Scientist: The target is the putative Se/S carrier protein-like domain-containing protein from a Clostridiales bacterium, with this sequence: MENIIAVFNNRSHTMQFASYLKRMGVRCKTINTPRELSVSCGISAIFPYANLKQAKFILDRYRFSSFVKFYLIYTNGVFKKYQPL

The starting design is a 94-residue minibinder: GPEDALFDEVEALAQALERMGNITEAILFRGEDGDDVLVVMYVRDVRETLAYLDRRLPEIRRELTRDEDGREVVIVRAPDGYKIEIRRDERLDQ

Co-folded model of the target and the binder:
Amino acid sequence: MENIIAVFNNRSHTMQFASYLKRMGVRCKTINTPRELSVSCGISAIFPYANLKQAKFILDRYRFSSFVKFYLIYTNGVFKKYQPL
Amino acid sequence: GPEDALFDEVEALAQALERMGNITEAILFRGEDGDDVLVVMYVRDVRETLAYLDRRLPEIRRELTRDEDGREVVIVRAPDGYKIEIRRDERLDQ
Repeated sequence: MENIIAVFNNRSHTMQFASYLKRMGVRCKTINTPRELSVSCGISAIFPYANLKQAKFILDRYRFSSFVKFYLIYTNGVFKKYQPL
Repeated sequence: GPEDALFDEVEALAQALERMGNITEAILFRGEDGDDVLVVMYVRDVRETLAYLDRRLPEIRRELTRDEDGREVVIVRAPDGYKIEIRRDERLDQ
């Protein structure tokens, strides 16, 4: 199963980003940001890989200053791999 | 490539520990250009996991140490030099 997380350094920006994706019909949730991703905000938006284009559209339109990076997440049982995009 | 082999080895170790019921999560973070890799395994019991490694994989370089908060961490060095951190899953304490 492949998902994308959008990592921000600002909780309000994470919530706004997630809200805009939901308004576009994307199945988007919020999750605790993995502690290993040395960021000041502990909440990230997660959404399916298939919706990366919609997520990029939102970033381009609203230009969130606290956006850090997208990570592609691969999950297989207890194993997770985070790949920066 | 070599990094793909590392991913396979980490996944295999995580699956072996999962079959023993000790591991809750194994995470691999890749750096921007693939030059940095961080591997963290969260386990139910660090000492039990260390005992498993001592018995089953005695040739692997490993060290029990503590982080800045005093929490036990086992550092494992893969043959190719990558570091694997084994930590207690503190979410189990909730």

How does it sit on the target?

Colleague: Every structure and binding outcome here comes from prediction, with nothing measured. The binder's first strand pairs with a target strand, its Ala26, Leu28 and Arg30 making backbone hydrogen bonds along target Val78, Lys80 and Tyr82. Its first helix lies against target Val78, Phe79 and Lys81. Binder Phe29 nestles among target Pro34, Glu36, Leu37 and Tyr82, while the second strand covers that same Glu36.

Scientist: For the first trial, is the I23V variant predicted to retain less affinity than the starting design?

Colleague: Yes, it retains less. Binder Ile23, in a loop, only grazes target Val78, yet with the shorter valine no reliable binding arrangement emerges. So light a contact doesn't explain the loss.

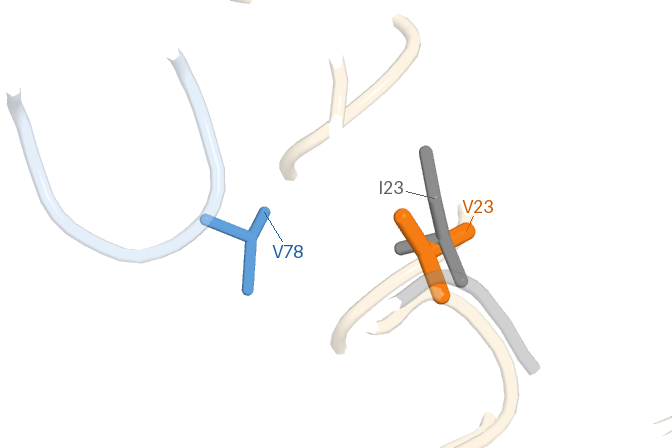
Close-up of I23V, with the old side chain gray, the new one orange and target Val78 blue. These views use one predicted model apiece and draw its polar contacts as dashes; the description keeps to bonds found in a majority of the models.

Scientist: If E11K went into the binder, would the modelled complex be more or less stable?

Colleague: About equally stable. Glu11, on the binder's first helix, hydrogen-bonds to target Asn76 and rests against Phe79. Lysine only skims those residues and Tyr74, which suggests the hydrogen bond contributes little.

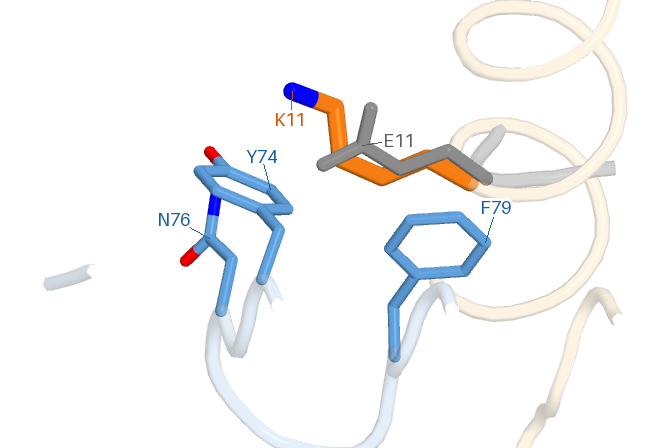
E11K beside target Tyr74, Asn76 and Phe79.

Scientist: How does R30E stack up against the starting design on predicted binding?

Colleague: Roughly level. Either residue at this strand position contacts target Gln83 and bonds to Tyr82 through the backbone, which may be why reversing the charge is tolerated.

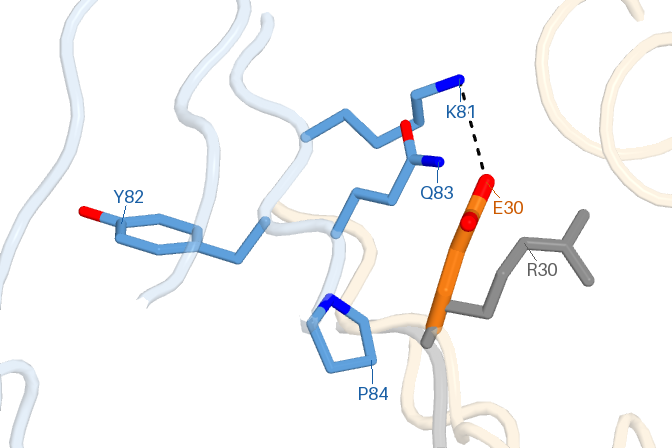
R30E with target Lys81, Tyr82, Gln83 and Pro84.

Scientist: Does I23W weaken or strengthen the binder's predicted grip?

Colleague: It weakens it greatly. Isoleucine brushes target Val78, but with tryptophan the binder cannot be placed with confidence. Since smaller and larger side chains both do worse, the loop may depend on isoleucine's shape.

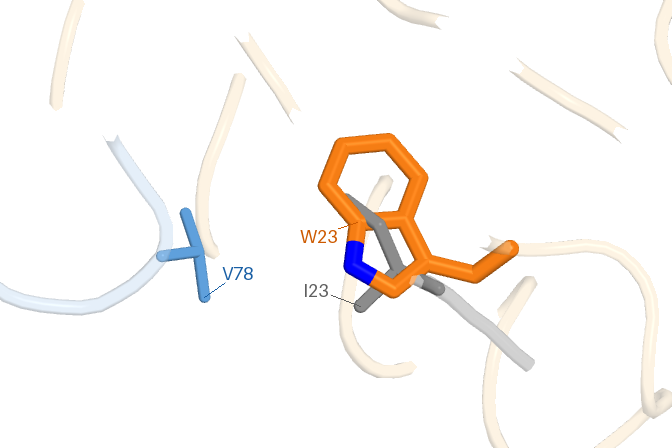
I23W shown with target Val78.

Scientist: Is a variant combining F7E, E11T and L38I expected to retain less affinity?

Colleague: No, about the same. On the binder's helix, Glu7 keeps phenylalanine's contact with target Lys81 and adds a salt bridge, while Thr11 loses the bond to target Asn76 and scarcely reaches Phe79. On the second strand, Ile38 meets target Glu36 more lightly than leucine does. Gains and losses may cancel, or each may be small.

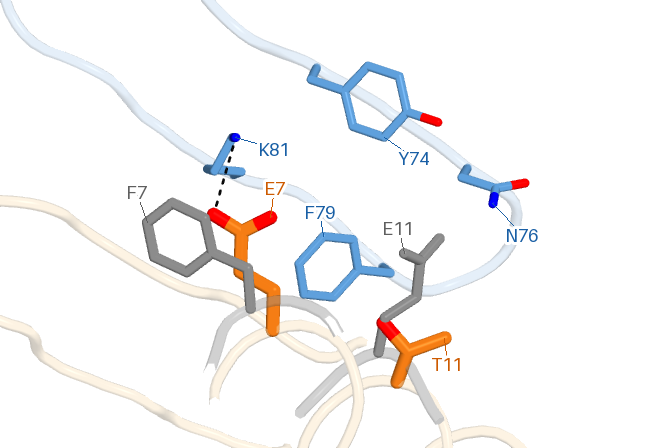
F7E and E11T with target Tyr74, Asn76, Phe79 and Lys81.

Scientist: Would Y42F make the predicted complex more or less stable?

Colleague: Far less stable. Tyr42, on the binder's second strand, lies against target Glu36 and hydrogen-bonds to it. Phenylalanine lacks only the hydroxyl, yet gives no dependable model of the complex, so that bond is probably important.

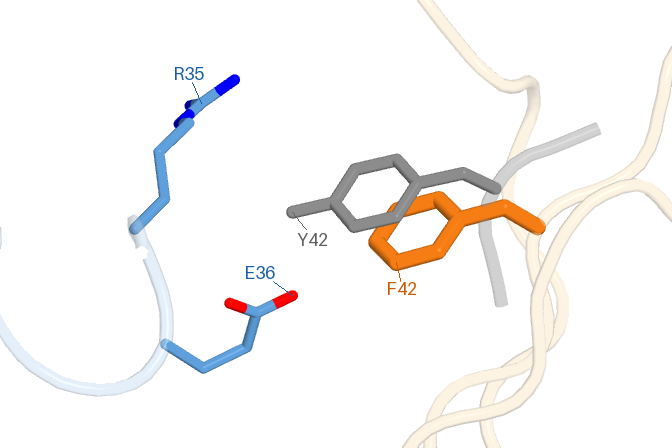
Y42F with target Arg35 and Glu36.

Scientist: Where does I27V stand against the starting design on computed binding?

Colleague: Ahead of it, making this the best design so far. Valine keeps this strand position's contact with target Tyr82 and adds Glu36. Binder Phe29 also reaches target Tyr71, and binder Arg91 meets target Arg35, perhaps because the surfaces settle together differently.

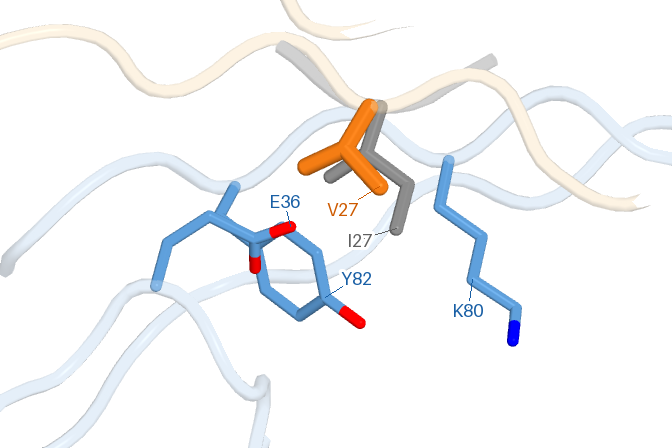
I27V among target Glu36, Lys80 and Tyr82.

Scientist: With Val27 carried forward, does F7A loosen or tighten the modelled grip?

Colleague: It tightens it, and the substitution is kept. Phenylalanine on the binder's helix leans on target Lys81, whereas alanine only brushes Lys81 and Phe79. Binder Asp4 now forms a salt bridge with that lysine, so removing the ring may allow a better local fit.

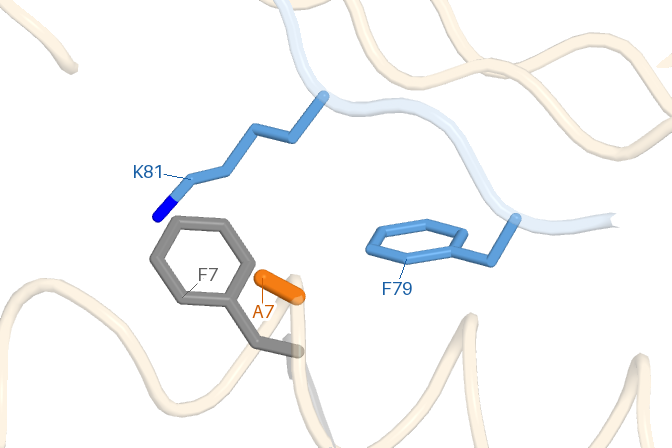
F7A beside target Phe79 and Lys81.

Scientist: Does F29Y retain less predicted affinity than the best design so far?

Colleague: Yes, much less. Tyrosine on the binder's first strand keeps target Leu37, Tyr71 and Tyr82 and gains a hydrogen bond to Tyr71, but loses Pro34 and Glu36. Binder Leu38 also leaves target Glu36. Accommodating the hydroxyl plausibly draws the ring out of a snug seat.

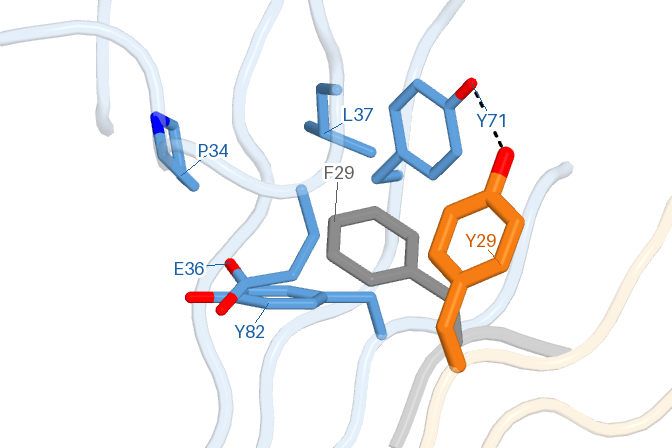
F29Y among target Pro34, Glu36, Leu37, Tyr71 and Tyr82.

Scientist: With E32D, would the computed complex be more or less stable?

Colleague: About equally stable, so binder Glu32 stays. The shorter aspartate in this loop gives up contact with target Pro84 but preserves the salt bridge to Lys69, suggesting the extra length is dispensable.

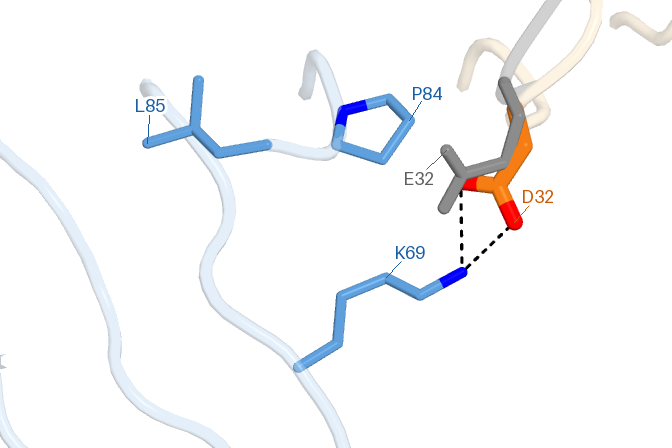
E32D with target Lys69, Pro84 and Leu85.

Scientist: How does a trial combining A26G, R30F and G31R compare on predicted binding?

Colleague: Far behind, with no convincing docked structure. Beforehand, binder Ala26 and Arg30 take part in the strand pairing and touch target Phe79 and Gln83 respectively, while the loop's Gly31 skims target Gln83 and Pro84. Adding glycine could loosen the strand and removing it could strain the loop, but no single substitution can be blamed.

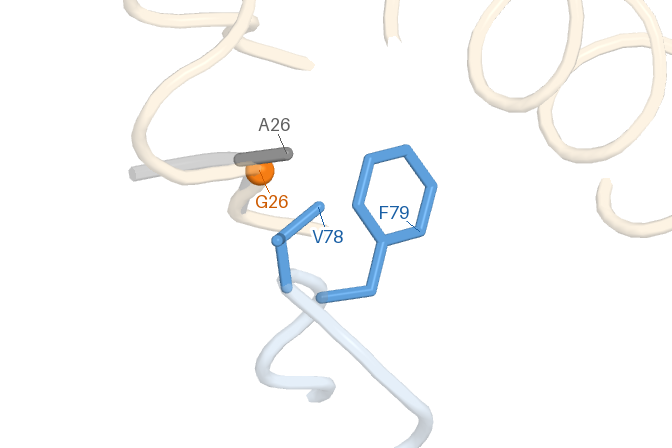
A26G with target Val78 and Phe79.

Scientist: Do D4Q, I23F and F29I together weaken or strengthen the expected grip?

Colleague: They weaken it sharply. In the binder's loops, Gln4 loses the salt bridge to target Lys81, and Phe23 loses the faint contact with Val78. Binder Ile29 still meets target Glu36, Leu37 and Tyr82 but misses Pro34 and Tyr71. The helix contacts shift too, and these effects can't be separated.

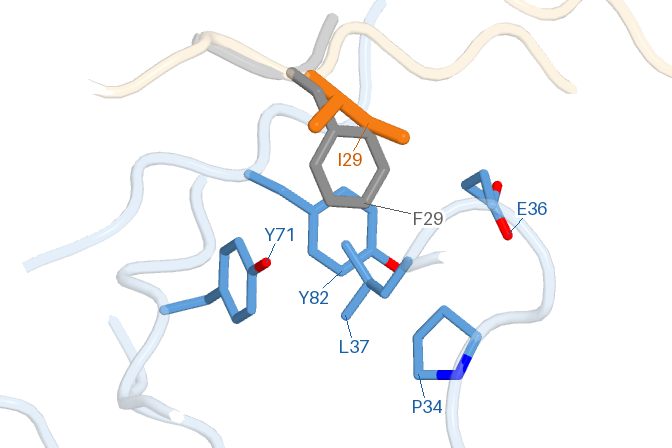
F29I among target Pro34, Glu36, Leu37, Tyr71 and Tyr82.

Scientist: Does E11L leave the binder with less computed affinity?

Colleague: No, about the same, and it isn't kept. Leucine on the helix lies against target Asn76 and Phe79 without glutamate's hydrogen bond, again suggesting that bond is optional.

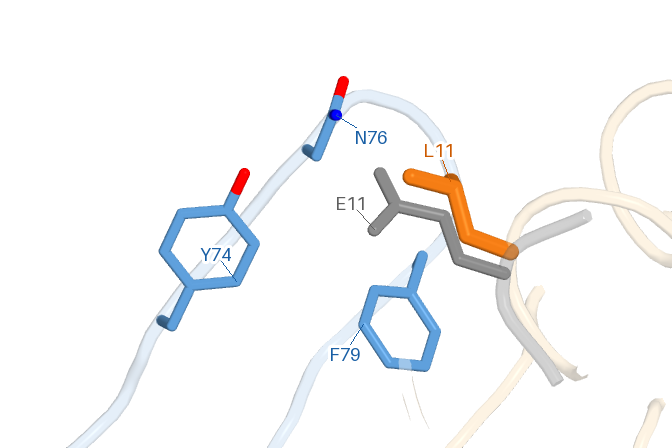
E11L beside target Tyr74, Asn76 and Phe79.

Scientist: If M20D, V27R and R91E went in together, would the modelled complex be more or less stable?

Colleague: More stable, and all three are carried forward. On the binder's strand, Arg27 keeps valine's contact with target Tyr82 and turns the Glu36 contact into a salt bridge. In a binder loop, Arg91 sits near the similarly charged target Arg35, and glutamate removes that pairing without making a lasting contact. Helix position 20 has no steady contact either way. Better charge matching is a plausible reason, though no substitution is tested alone.

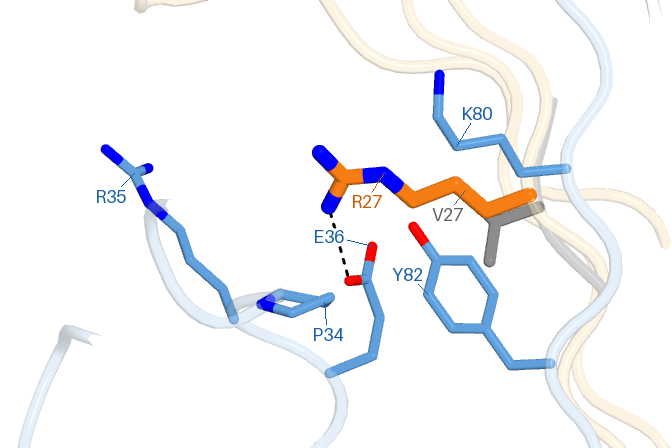
V27R with target Pro34, Arg35, Glu36, Lys80 and Tyr82.

Scientist: How does E11R stack up against this new design on predicted binding?

Colleague: Roughly level, so glutamate stays. Arginine gives up the hydrogen bond but rests against target Asn76 and Phe79. This helix position seems indifferent to charge.

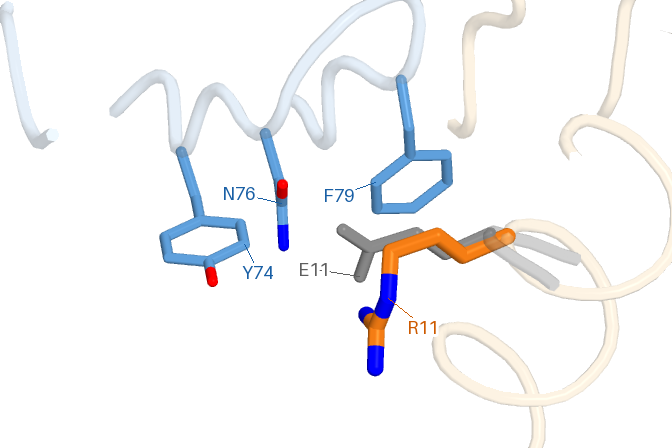
E11R near target Tyr74, Asn76 and Phe79.

Scientist: Does A7R weaken or strengthen the computed grip?

Colleague: It weakens it. Alanine lightly touches target Phe79 and Lys81, while arginine finds no lasting partner. Binder Asp4 loses its bridge to target Lys81, binder Val10 leaves target Phe79, and binder Glu11 loses its bond to target Asn76. A long, positive side chain near the lysine may push the helix away.

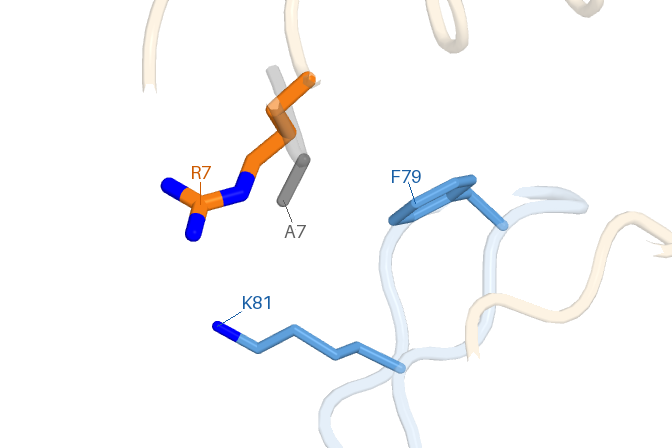
A7R with target Phe79 and Lys81.

Scientist: Made now on the best design so far, does E11K retain less predicted affinity?

Colleague: No, about the same again. Lysine contacts target Phe79 without bonding to Asn76. The bridge from binder Asp4 to target Lys81 also disappears, so that bridge alone is unlikely to explain the results at position 7.

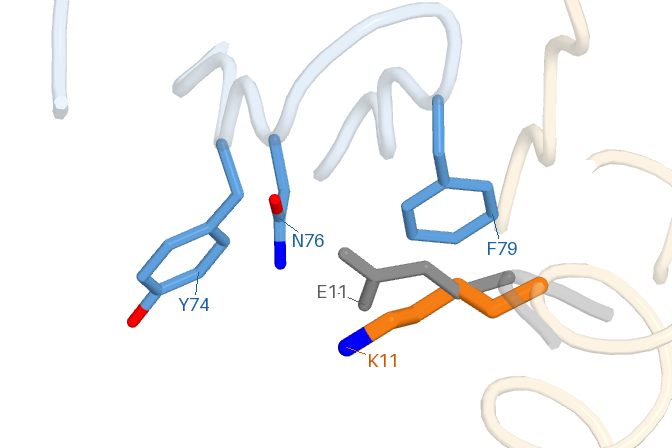
E11K with target Tyr74, Asn76 and Phe79.

Scientist: Would F29S leave the modelled complex more or less stable?

Colleague: Much less stable, and the binder's placement becomes uncertain. Small, polar serine presumably cannot fill the space that phenylalanine occupies among target Pro34, Glu36, Leu37 and Tyr82.

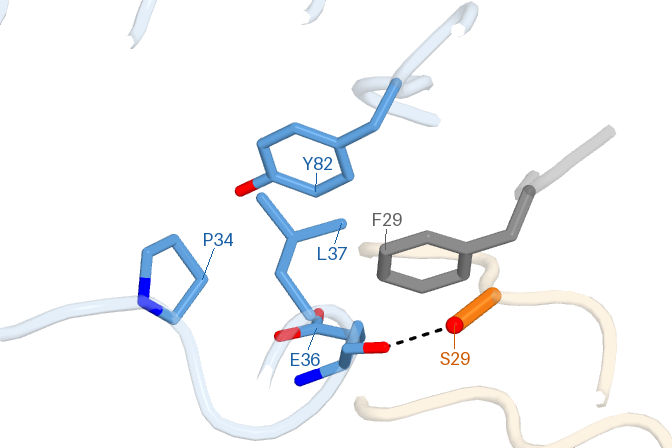
F29S with target Pro34, Glu36, Leu37 and Tyr82.

Scientist: Where does G31D stand against the best design so far on predicted binding?

Colleague: Behind it. Glycine in this binder loop grazes target Gln83 and Pro84, while aspartate gains a backbone hydrogen bond to Gln83. However, binder Arg30, now bonded to target Tyr74, comes near the positive target Lys81. Binder Asp4 and Glu11 lose their polar links, and binder Glu18 leaves target Val78. The loop may need glycine's flexibility.

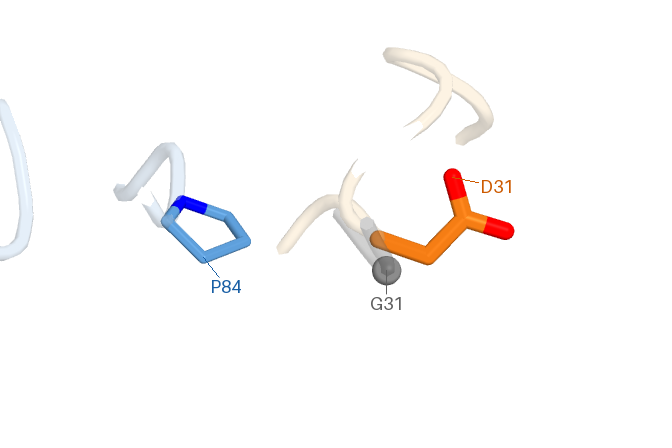
G31D beside target Pro84.

Scientist: Which design is best overall?

Colleague: The one carrying F7A, M20D, I27R and R91E, which is predicted to bind far better than the start: GPEDALADEVEALAQALERDGNITEARLFRGEDGDDVLVVMYVRDVRETLAYLDRRLPEIRRELTRDEDGREVVIVRAPDGYKIEIRRDEELDQ

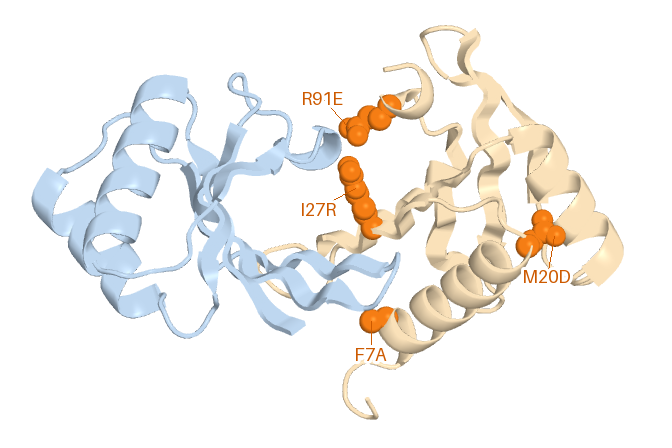
The final complex, with the target pale blue, the binder pale orange and side chains that differ from the start as orange spheres.

Scientist: So what does this target want from a binder?

Colleague: The predictions favor a strand whose backbone, at binder positions 26, 28 and 30, pairs with target Val78, Lys80 and Tyr82, with binder Val10, Ala26 and Leu28 offering nonpolar surfaces to target Phe79. The clearest side-chain preferences are phenylalanine at binder position 29, against target Pro34, Leu37 and Tyr82, and tyrosine at 42, bonding to target Glu36.

They also favor a small alanine at binder position 7. At 27, valine improves on isoleucine, and arginine facing target Glu36 does better still when accompanied by binder Asp20 and Glu91. Binder position 11 accepts varied side chains, 30 tolerates a charge reversal, and 32 takes either acidic residue opposite target Lys69.

The changes to avoid in the binder are replacing Phe29, removing the Tyr42 hydroxyl, resizing Ile23, and putting arginine at 7 or aspartate at 31. As positions 23 and 31 show, a loop residue can matter to predicted binding even when it hardly meets the target.